# Mutating a nanobody against YncA

The target is L-amino acid N-acyltransferase YncA from Paraliobacillus ryukyuensis.

Target sequence: MKIREAVLGDHQAIAKVHVDSWRETYRGIVPQTYLNQLSYADRATLWEKIIASDNTVFVAENEAGDIIGFGNGGKERSGDYPNYQGEVYALYLLTDYQQHGIGKKIVKEIASHLKGLQLNGVLIWVLADNPSVGFYQAIGGKKVDEESVDIGGKQLIEAAYGFDQTIFKS

Starting nanobody, numbered sequentially: QVQLVESGGGLVQAGGSLRLSCAASGSIRRIYEMGWYRQAPGKERELVAAIYVVLDITYYADSVKGRFTISRDNAKNTVYLQMNSLKPEDTAVYYCAAERSFSPKDYWGQGTQVTVSS

All structures and binding outcomes here are computed predictions, not measurements.

Round 1. P104F and D106L alter CDR3, where Pro104 touches the target's Leu38 and Asp106 its Tyr34 and Ile151. The pair seems unfavorable to predicted binding, so the starting sequence remains the working design. Phe104 reaches target residues including His18 and Trp22, but Leu106 has no steady partner. The binder shifts and loses salt bridges to YncA's Arg43 and Glu147, perhaps to accommodate the ring.

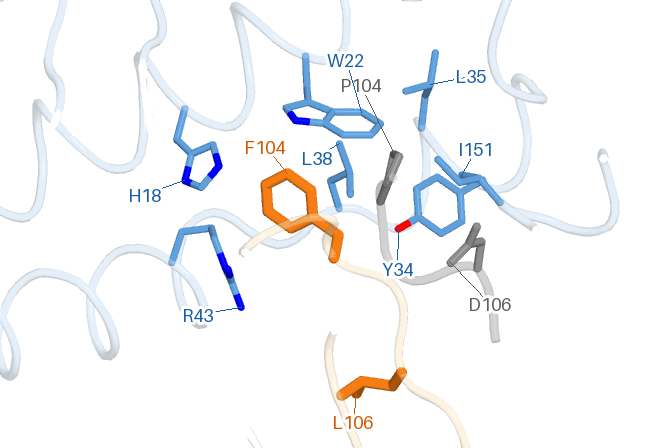
P104F and D106L near Trp22, Tyr34, Leu38 and Ile151, with old side chains gray, new ones orange and target residues blue. Only one of the repeated predictions is pictured each time, with dashes for its possible hydrogen bonds; the text goes by what most predictions agree on, which may be fewer bonds.

Round 2. V54D and Y59P change CDR2. Val54 rests on the target's Arg77 and Tyr89, while Tyr59 hydrogen-bonds to its Arg43 and lies along helix residues Thr45, Leu46 and Lys49. With both mutations, modelled binding would probably be severely compromised. The pose moves, leaving Asp54 only Arg77 and Pro59 only Lys49. Lost hydrophobic packing is a likely cause.

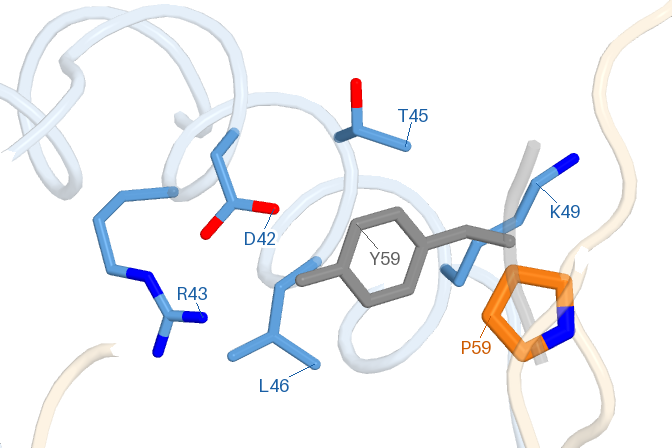
Y59P beside target Arg43, Thr45, Leu46 and Lys49.

Round 3. R30I replaces a CDR1 arginine that touches the target's Trp125 and pairs with its Glu147; Y52S replaces a CDR2 ring lying against its Leu46 and Ile50. The complex is predicted to be far looser than the working design's. Ile30 makes a backbone hydrogen bond to target Arg77, and Ser52 holds nothing steadily, which probably cannot repay the lost salt bridge and packing.

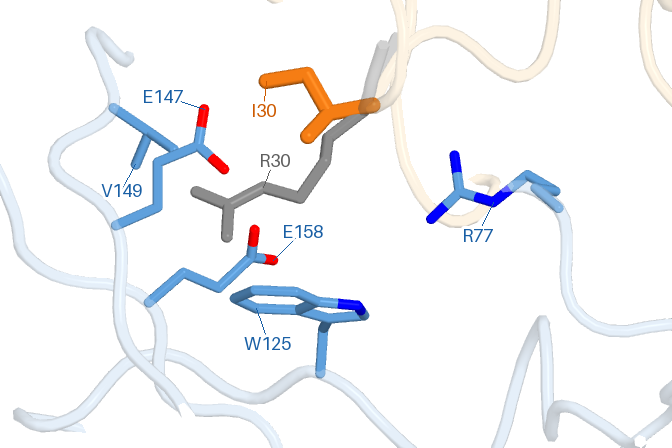
R30I among target Arg77, Trp125 and Glu147.

Round 4. R29K changes CDR1's partner for target Asp80. F102A trims a CDR3 residue that contacts YncA's Trp125, Val126 and Leu127 and makes a backbone hydrogen bond to its Tyr26. The variant is a better predicted binder and becomes the working design. Lys29 keeps the salt bridge and adds target Ser78, while Ala102 only grazes Trp22 and Tyr92. A less bulky loop may settle more easily, though either mutation could be responsible.

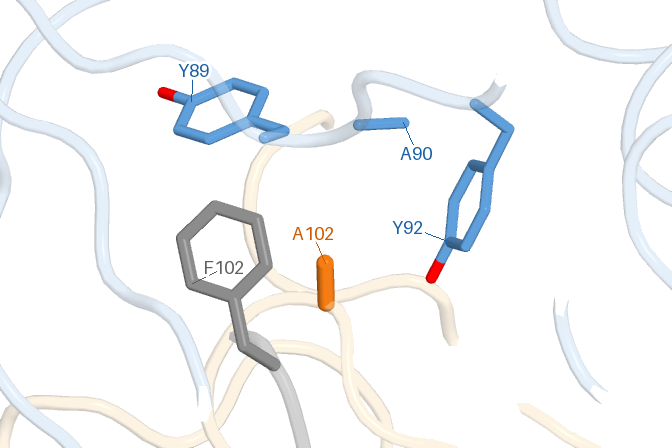
F102A near target Tyr89, Ala90 and Tyr92, with the old binder laid onto the new pose.

Round 5. Y32I in CDR1 joins R100K and P104G in CDR3. On the target, Tyr32 contacts Glu87 and Tyr89, Arg100 pairs with Glu147 and Glu158, and Pro104 touches Trp22 and Leu38. Computed binding is judged better, and all three are carried forward. Ile32 sits against YncA's Arg77 and Tyr89, Lys100 keeps Glu147, and Lys100 and Gly104 make backbone hydrogen bonds to Arg77 and Tyr34 respectively. Together, the smaller residues may let the backbone approach more closely.

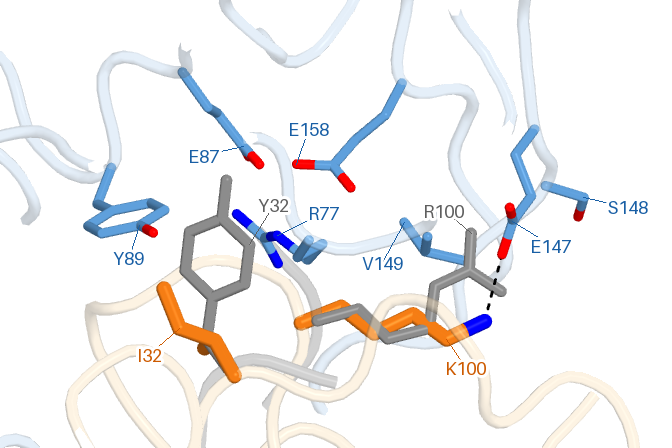
R100K and Y32I with target Arg77, Glu87, Tyr89 and Glu147.

Round 6. R30L, Y59F and S101R span all three CDRs. Arg30 pairs with the target's Glu147 and Glu158, Tyr59 bonds to its Arg43, and Ser101 contacts its Trp22 and Tyr92. Carrying these, the binder forms a weaker predicted interaction. Arg101 gains a salt bridge to Glu158, but Leu30 cannot form one, and Phe59 keeps its packing without the hydrogen bond. These polar losses may outweigh the gain.

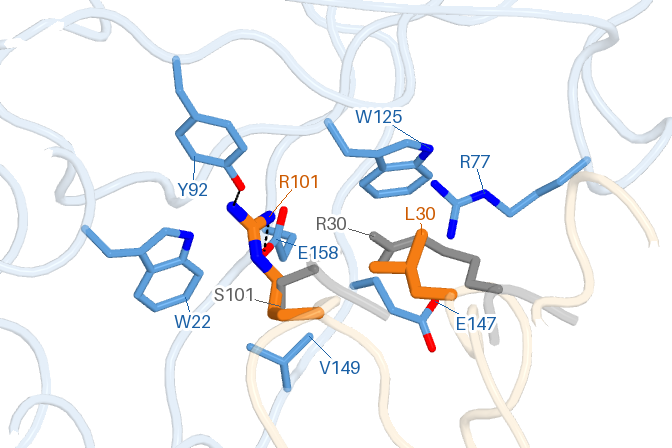
R30L and S101R near target Trp22, Tyr92, Glu147 and Glu158.

Round 7. K29V, I57R and D106S come together. Lys29 pairs with the target's Asp80, CDR2's Ile57 leans on its Lys49 and Ile50, and Asp106 hydrogen-bonds to its Tyr34. The combination seems highly unfavorable to predicted binding. No reliable pose emerges, so the new contacts are unknown. Removing a salt bridge and placing a positive charge near Lys49 are both plausible costs.

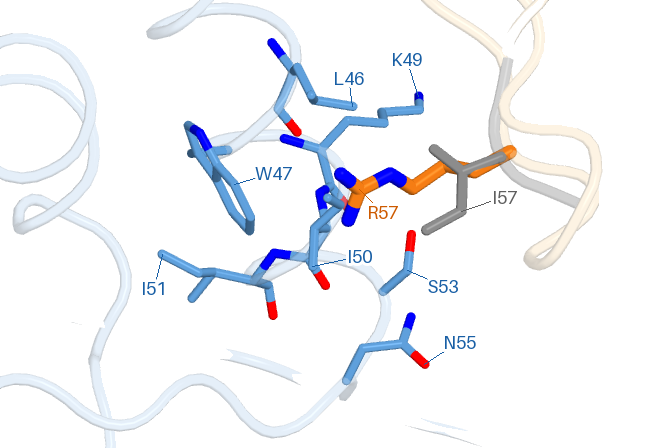
I57R near target Lys49 and Ile50, with the variant laid onto the earlier design's pose.

Round 8. Y52F removes the hydroxyl from a tyrosine now bonded to target Asn72, and S101L replaces the serine contacting target Trp22 and Tyr92. Modelled binding would probably be about unchanged, and the working design stays. Phe52 still covers YncA's Leu46 and Ile50, while Leu101 reaches its Trp22, Leu127, Ile151 and Glu158. The hydroxyl may be dispensable, or the leucine's packing may offset its loss.

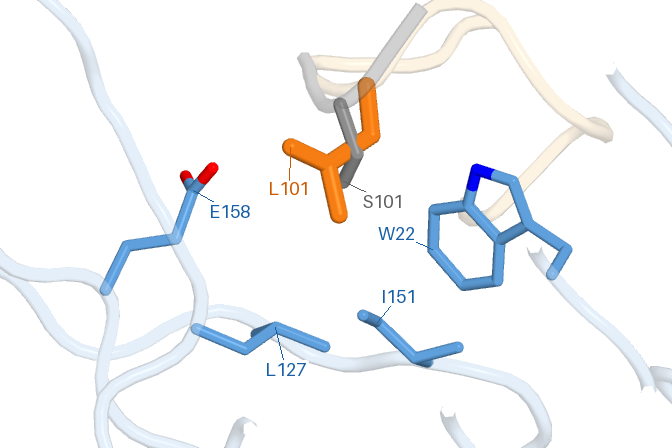
S101L among target Trp22, Leu127, Ile151 and Glu158.

Round 9. S27L replaces a CDR1 serine hydrogen-bonded to target Glu147, and A102S an alanine that now has a backbone bond to target His18. The complex is expected to be looser. Leu27 finds no lasting contact, and Ser102's backbone bond goes to YncA's Tyr92 instead. The missing Glu147 bond or a rearranged CDR3 could be responsible.

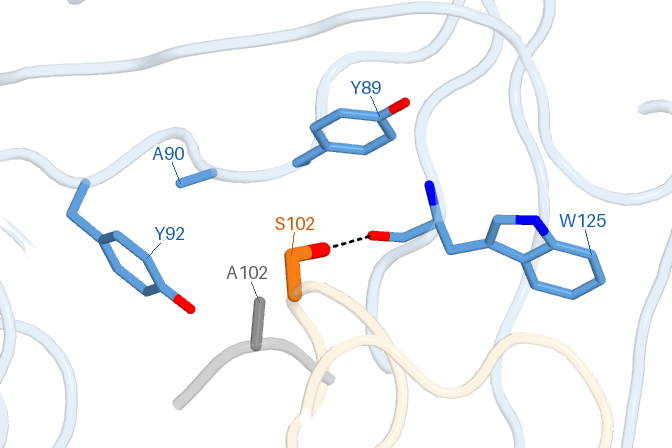
A102S near target Tyr89, Tyr92 and Trp125.

Round 10. L55Y enlarges a CDR2 residue touching target Asn55 and Tyr89. Y107I replaces a CDR3 tyrosine that lies on target Asp150 and bonds to its backbone. This variant is a far worse predicted binder. Tyr55 adds contacts with YncA's Ile50 and Asn72, but Ile107 loses its hold, and the salt bridge from binder Glu33 to target Arg43 disappears. Local gains apparently cannot cover losses elsewhere.

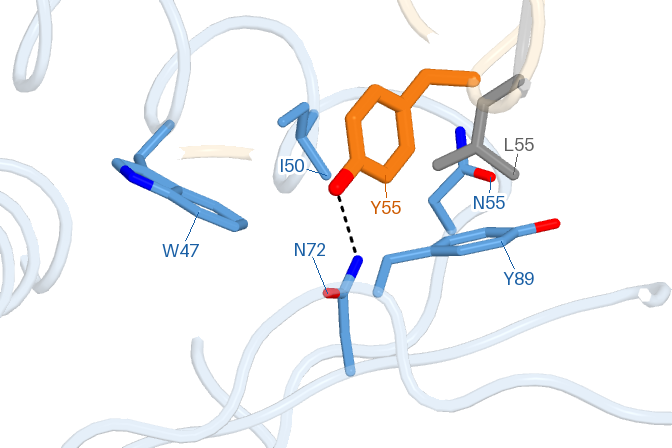
L55Y among target Ile50, Asn55, Asn72 and Tyr89.

Round 11. K100G and A102M alter CDR3, where Lys100 engages the target's Arg77 and Glu147, and Ala102 its His18. Against the working design, computed binding is judged worse. Gly100 merely brushes Arg77, while Met102 settles against target Tyr92 and Trp125. Glu147 loses its bonds to both Lys100 and the binder's Ser27, which may matter more than the added packing.

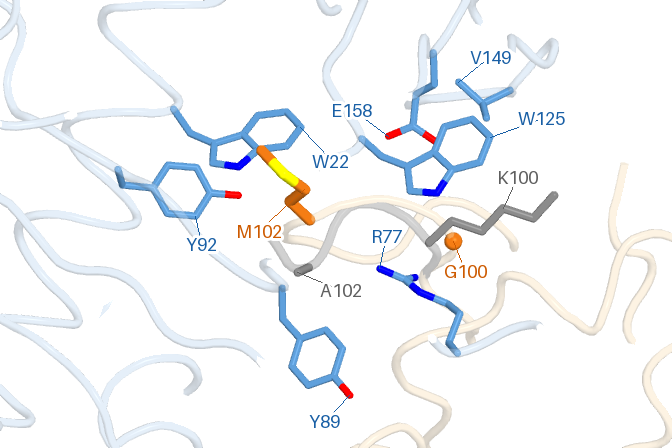
A102M and K100G near target Arg77, Tyr92 and Trp125.

Round 12. I31Q changes a CDR1 residue that only skims target Arg77, and A102L enlarges the alanine bonded to target His18. With these, the binder's modelled interaction is weaker. Gln31 remains peripheral, and Leu102 touches His18 without the backbone bond. Binder Ser27 and Tyr107 also lose their hydrogen bonds, suggesting that the disturbance spreads along the loops.

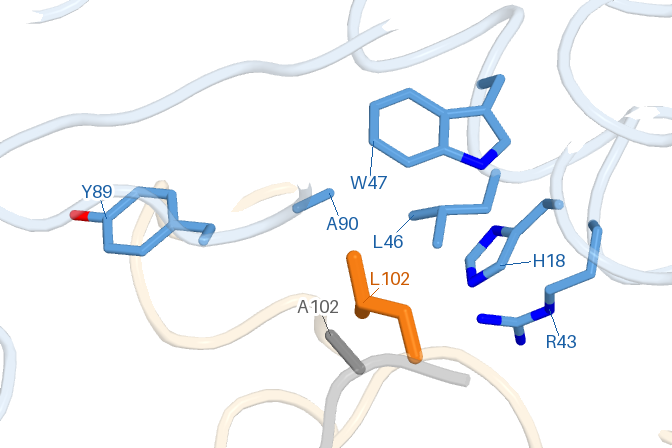
A102L near target His18, Arg43, Leu46 and Trp47.

Round 13. V54Q and Y59H replace the valine on target Arg77 and Tyr89 and the tyrosine along the helix bearing target Arg43. The pair appears strongly unfavorable to predicted binding. Gln54 loses Tyr89, and His59 loses both Leu46 and the Arg43 bond. As in round 2, a polar residue at 54 and a shorter one at 59 seem to leave hydrophobic surface poorly covered.

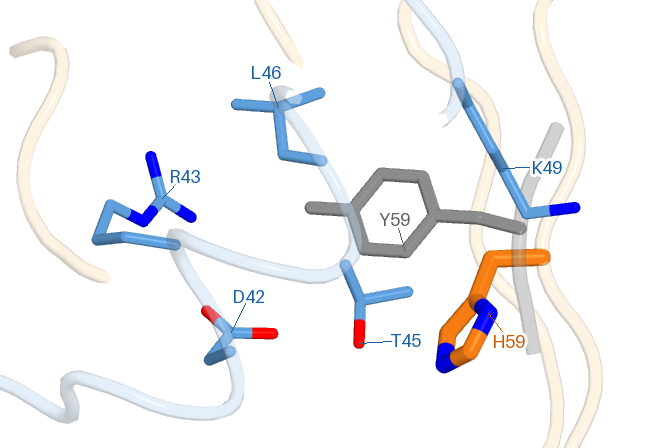
Y59H beside target Arg43, Thr45, Leu46 and Lys49.

Round 14. K29R restores arginine where lysine contacts target Ser78 and Asp80, and I57M lengthens the side chain on target Lys49 and Ile50. Computed binding would probably suffer greatly. Arg29 keeps Asp80 but loses Ser78, while Met57 adds target Ser53. These modest differences hardly explain so large a drop, though binder Ile32 also leaves target Tyr89, and Lys100 loses its backbone bond.

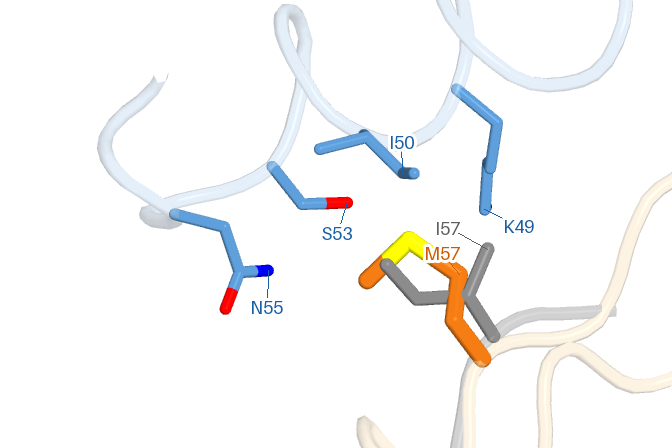
I57M beside target Lys49, Ile50 and Ser53.

Round 15. I57V shortens the residue on target Lys49 and Ile50, and S103G removes a CDR3 side chain at a position hydrogen-bonded to target Trp22. The complex is predicted to be tighter, and both mutations enter the working design. Val57 keeps the same partners, Gly103 makes only glancing contacts, and binder Ser101 gains a hydrogen bond to target Glu158. Glycine may ease the loop's fit, although its effect cannot be separated from valine's.

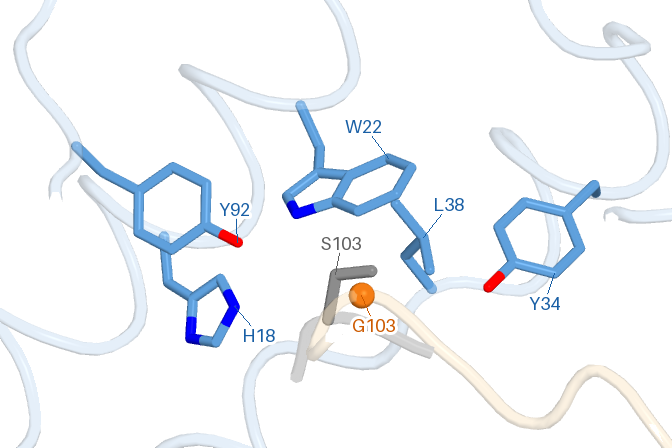
S103G near target His18, Trp22, Tyr34 and Leu38.

Round 16. Y52L and Y107F replace tyrosines that hydrogen-bond to the target's Asn72 and Asp150 backbone respectively. The variant is expected to be a far worse binder. Leu52 retains YncA's Leu46 and Ile50, but Phe107 scarcely reaches Asp150, and both bonds vanish. Since round 8 tolerates losing the hydroxyl at 52, the likelier costs are that position's ring or the hydroxyl at 107.

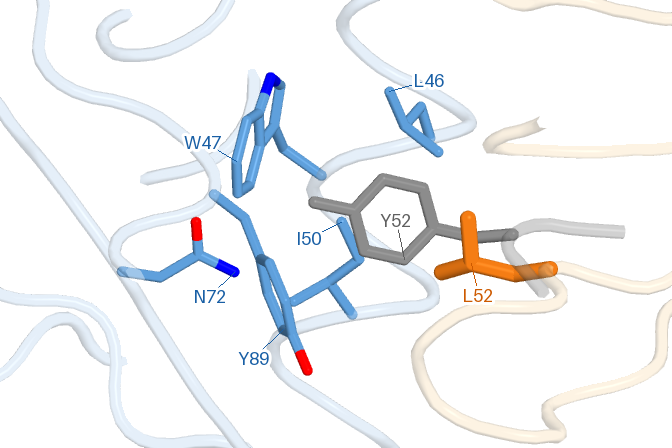
Y52L among target Leu46, Ile50 and Asn72.

Round 17. S101L and D106N alter CDR3, where Ser101 contacts the target's Trp22 and Glu158, and Asp106 bonds to its Tyr34. The predicted interaction roughly matches the working design's, so neither is kept. Leu101 again adds packing against target Leu127 and Ile151, while Asn106 makes only faint contacts and binder Glu99 loses its salt bridge to target Arg43. Gains and losses may cancel.

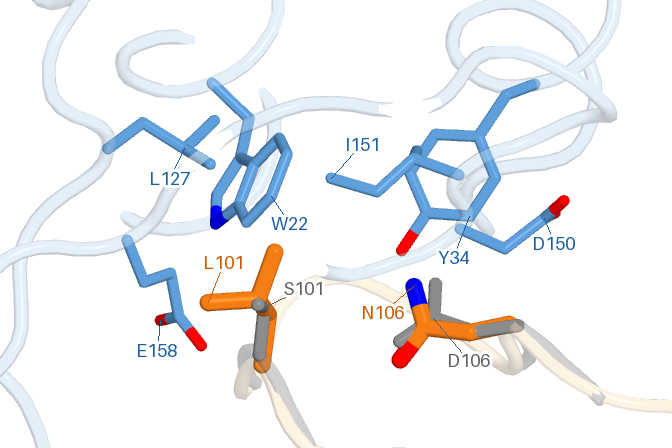
S101L and D106N near target Trp22, Tyr34, Ile151 and Glu158.

The best design is the one from round 15. It carries R29K, Y32I, I57V, R100K, F102A, S103G and P104G, and is predicted to bind far better than the start, with a confidently modelled interface.

Final sequence: QVQLVESGGGLVQAGGSLRLSCAASGSIKRIIEMGWYRQAPGKERELVAAIYVVLDVTYYADSVKGRFTISRDNAKNTVYLQMNSLKPEDTAVYYCAAEKSAGGKDYWGQGTQVTVSS

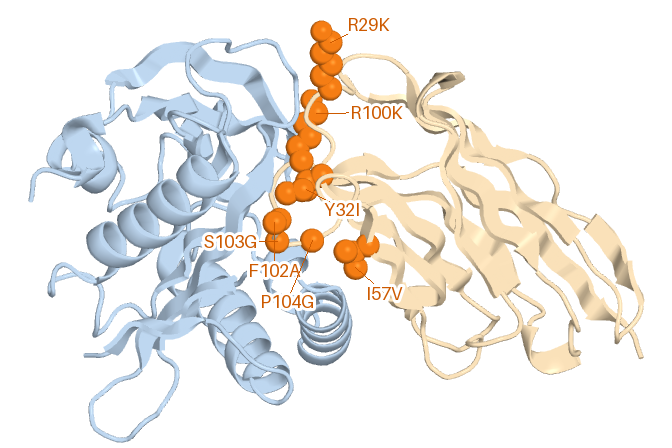
The final complex, with the target pale blue, the binder pale orange and side chains that differ from the start as orange spheres.

What does YncA want from a binder? Every round combines mutations, so preferences at single positions are inferences. The predictions favor positive side chains facing its acidic residues: binder Lys29 at Asp80, Arg30 at Glu147 and Glu158, and Lys100 at Glu147. In the other direction, binder Glu33 and Glu99 pair with target Arg43.

For packing, they favor compact aliphatic residues at binder positions 32, 54 and 55 around target Tyr89, with an aromatic ring at 52 and valine at 57 against the target helix. Tyrosine suits binder positions 59 and 107, where it supplies both packing and a hydrogen bond.

In CDR3, the predictions favor a small Ala-Gly-Gly stretch at 102 to 104, while 101 accepts serine or leucine. They disfavor designs with bulky residues at 102 or 104, long ones at 57, polar ones at 54, or no positive charge at 30 or 100. Extra contacts at one spot are no guarantee of better predicted binding when established bonds are lost elsewhere.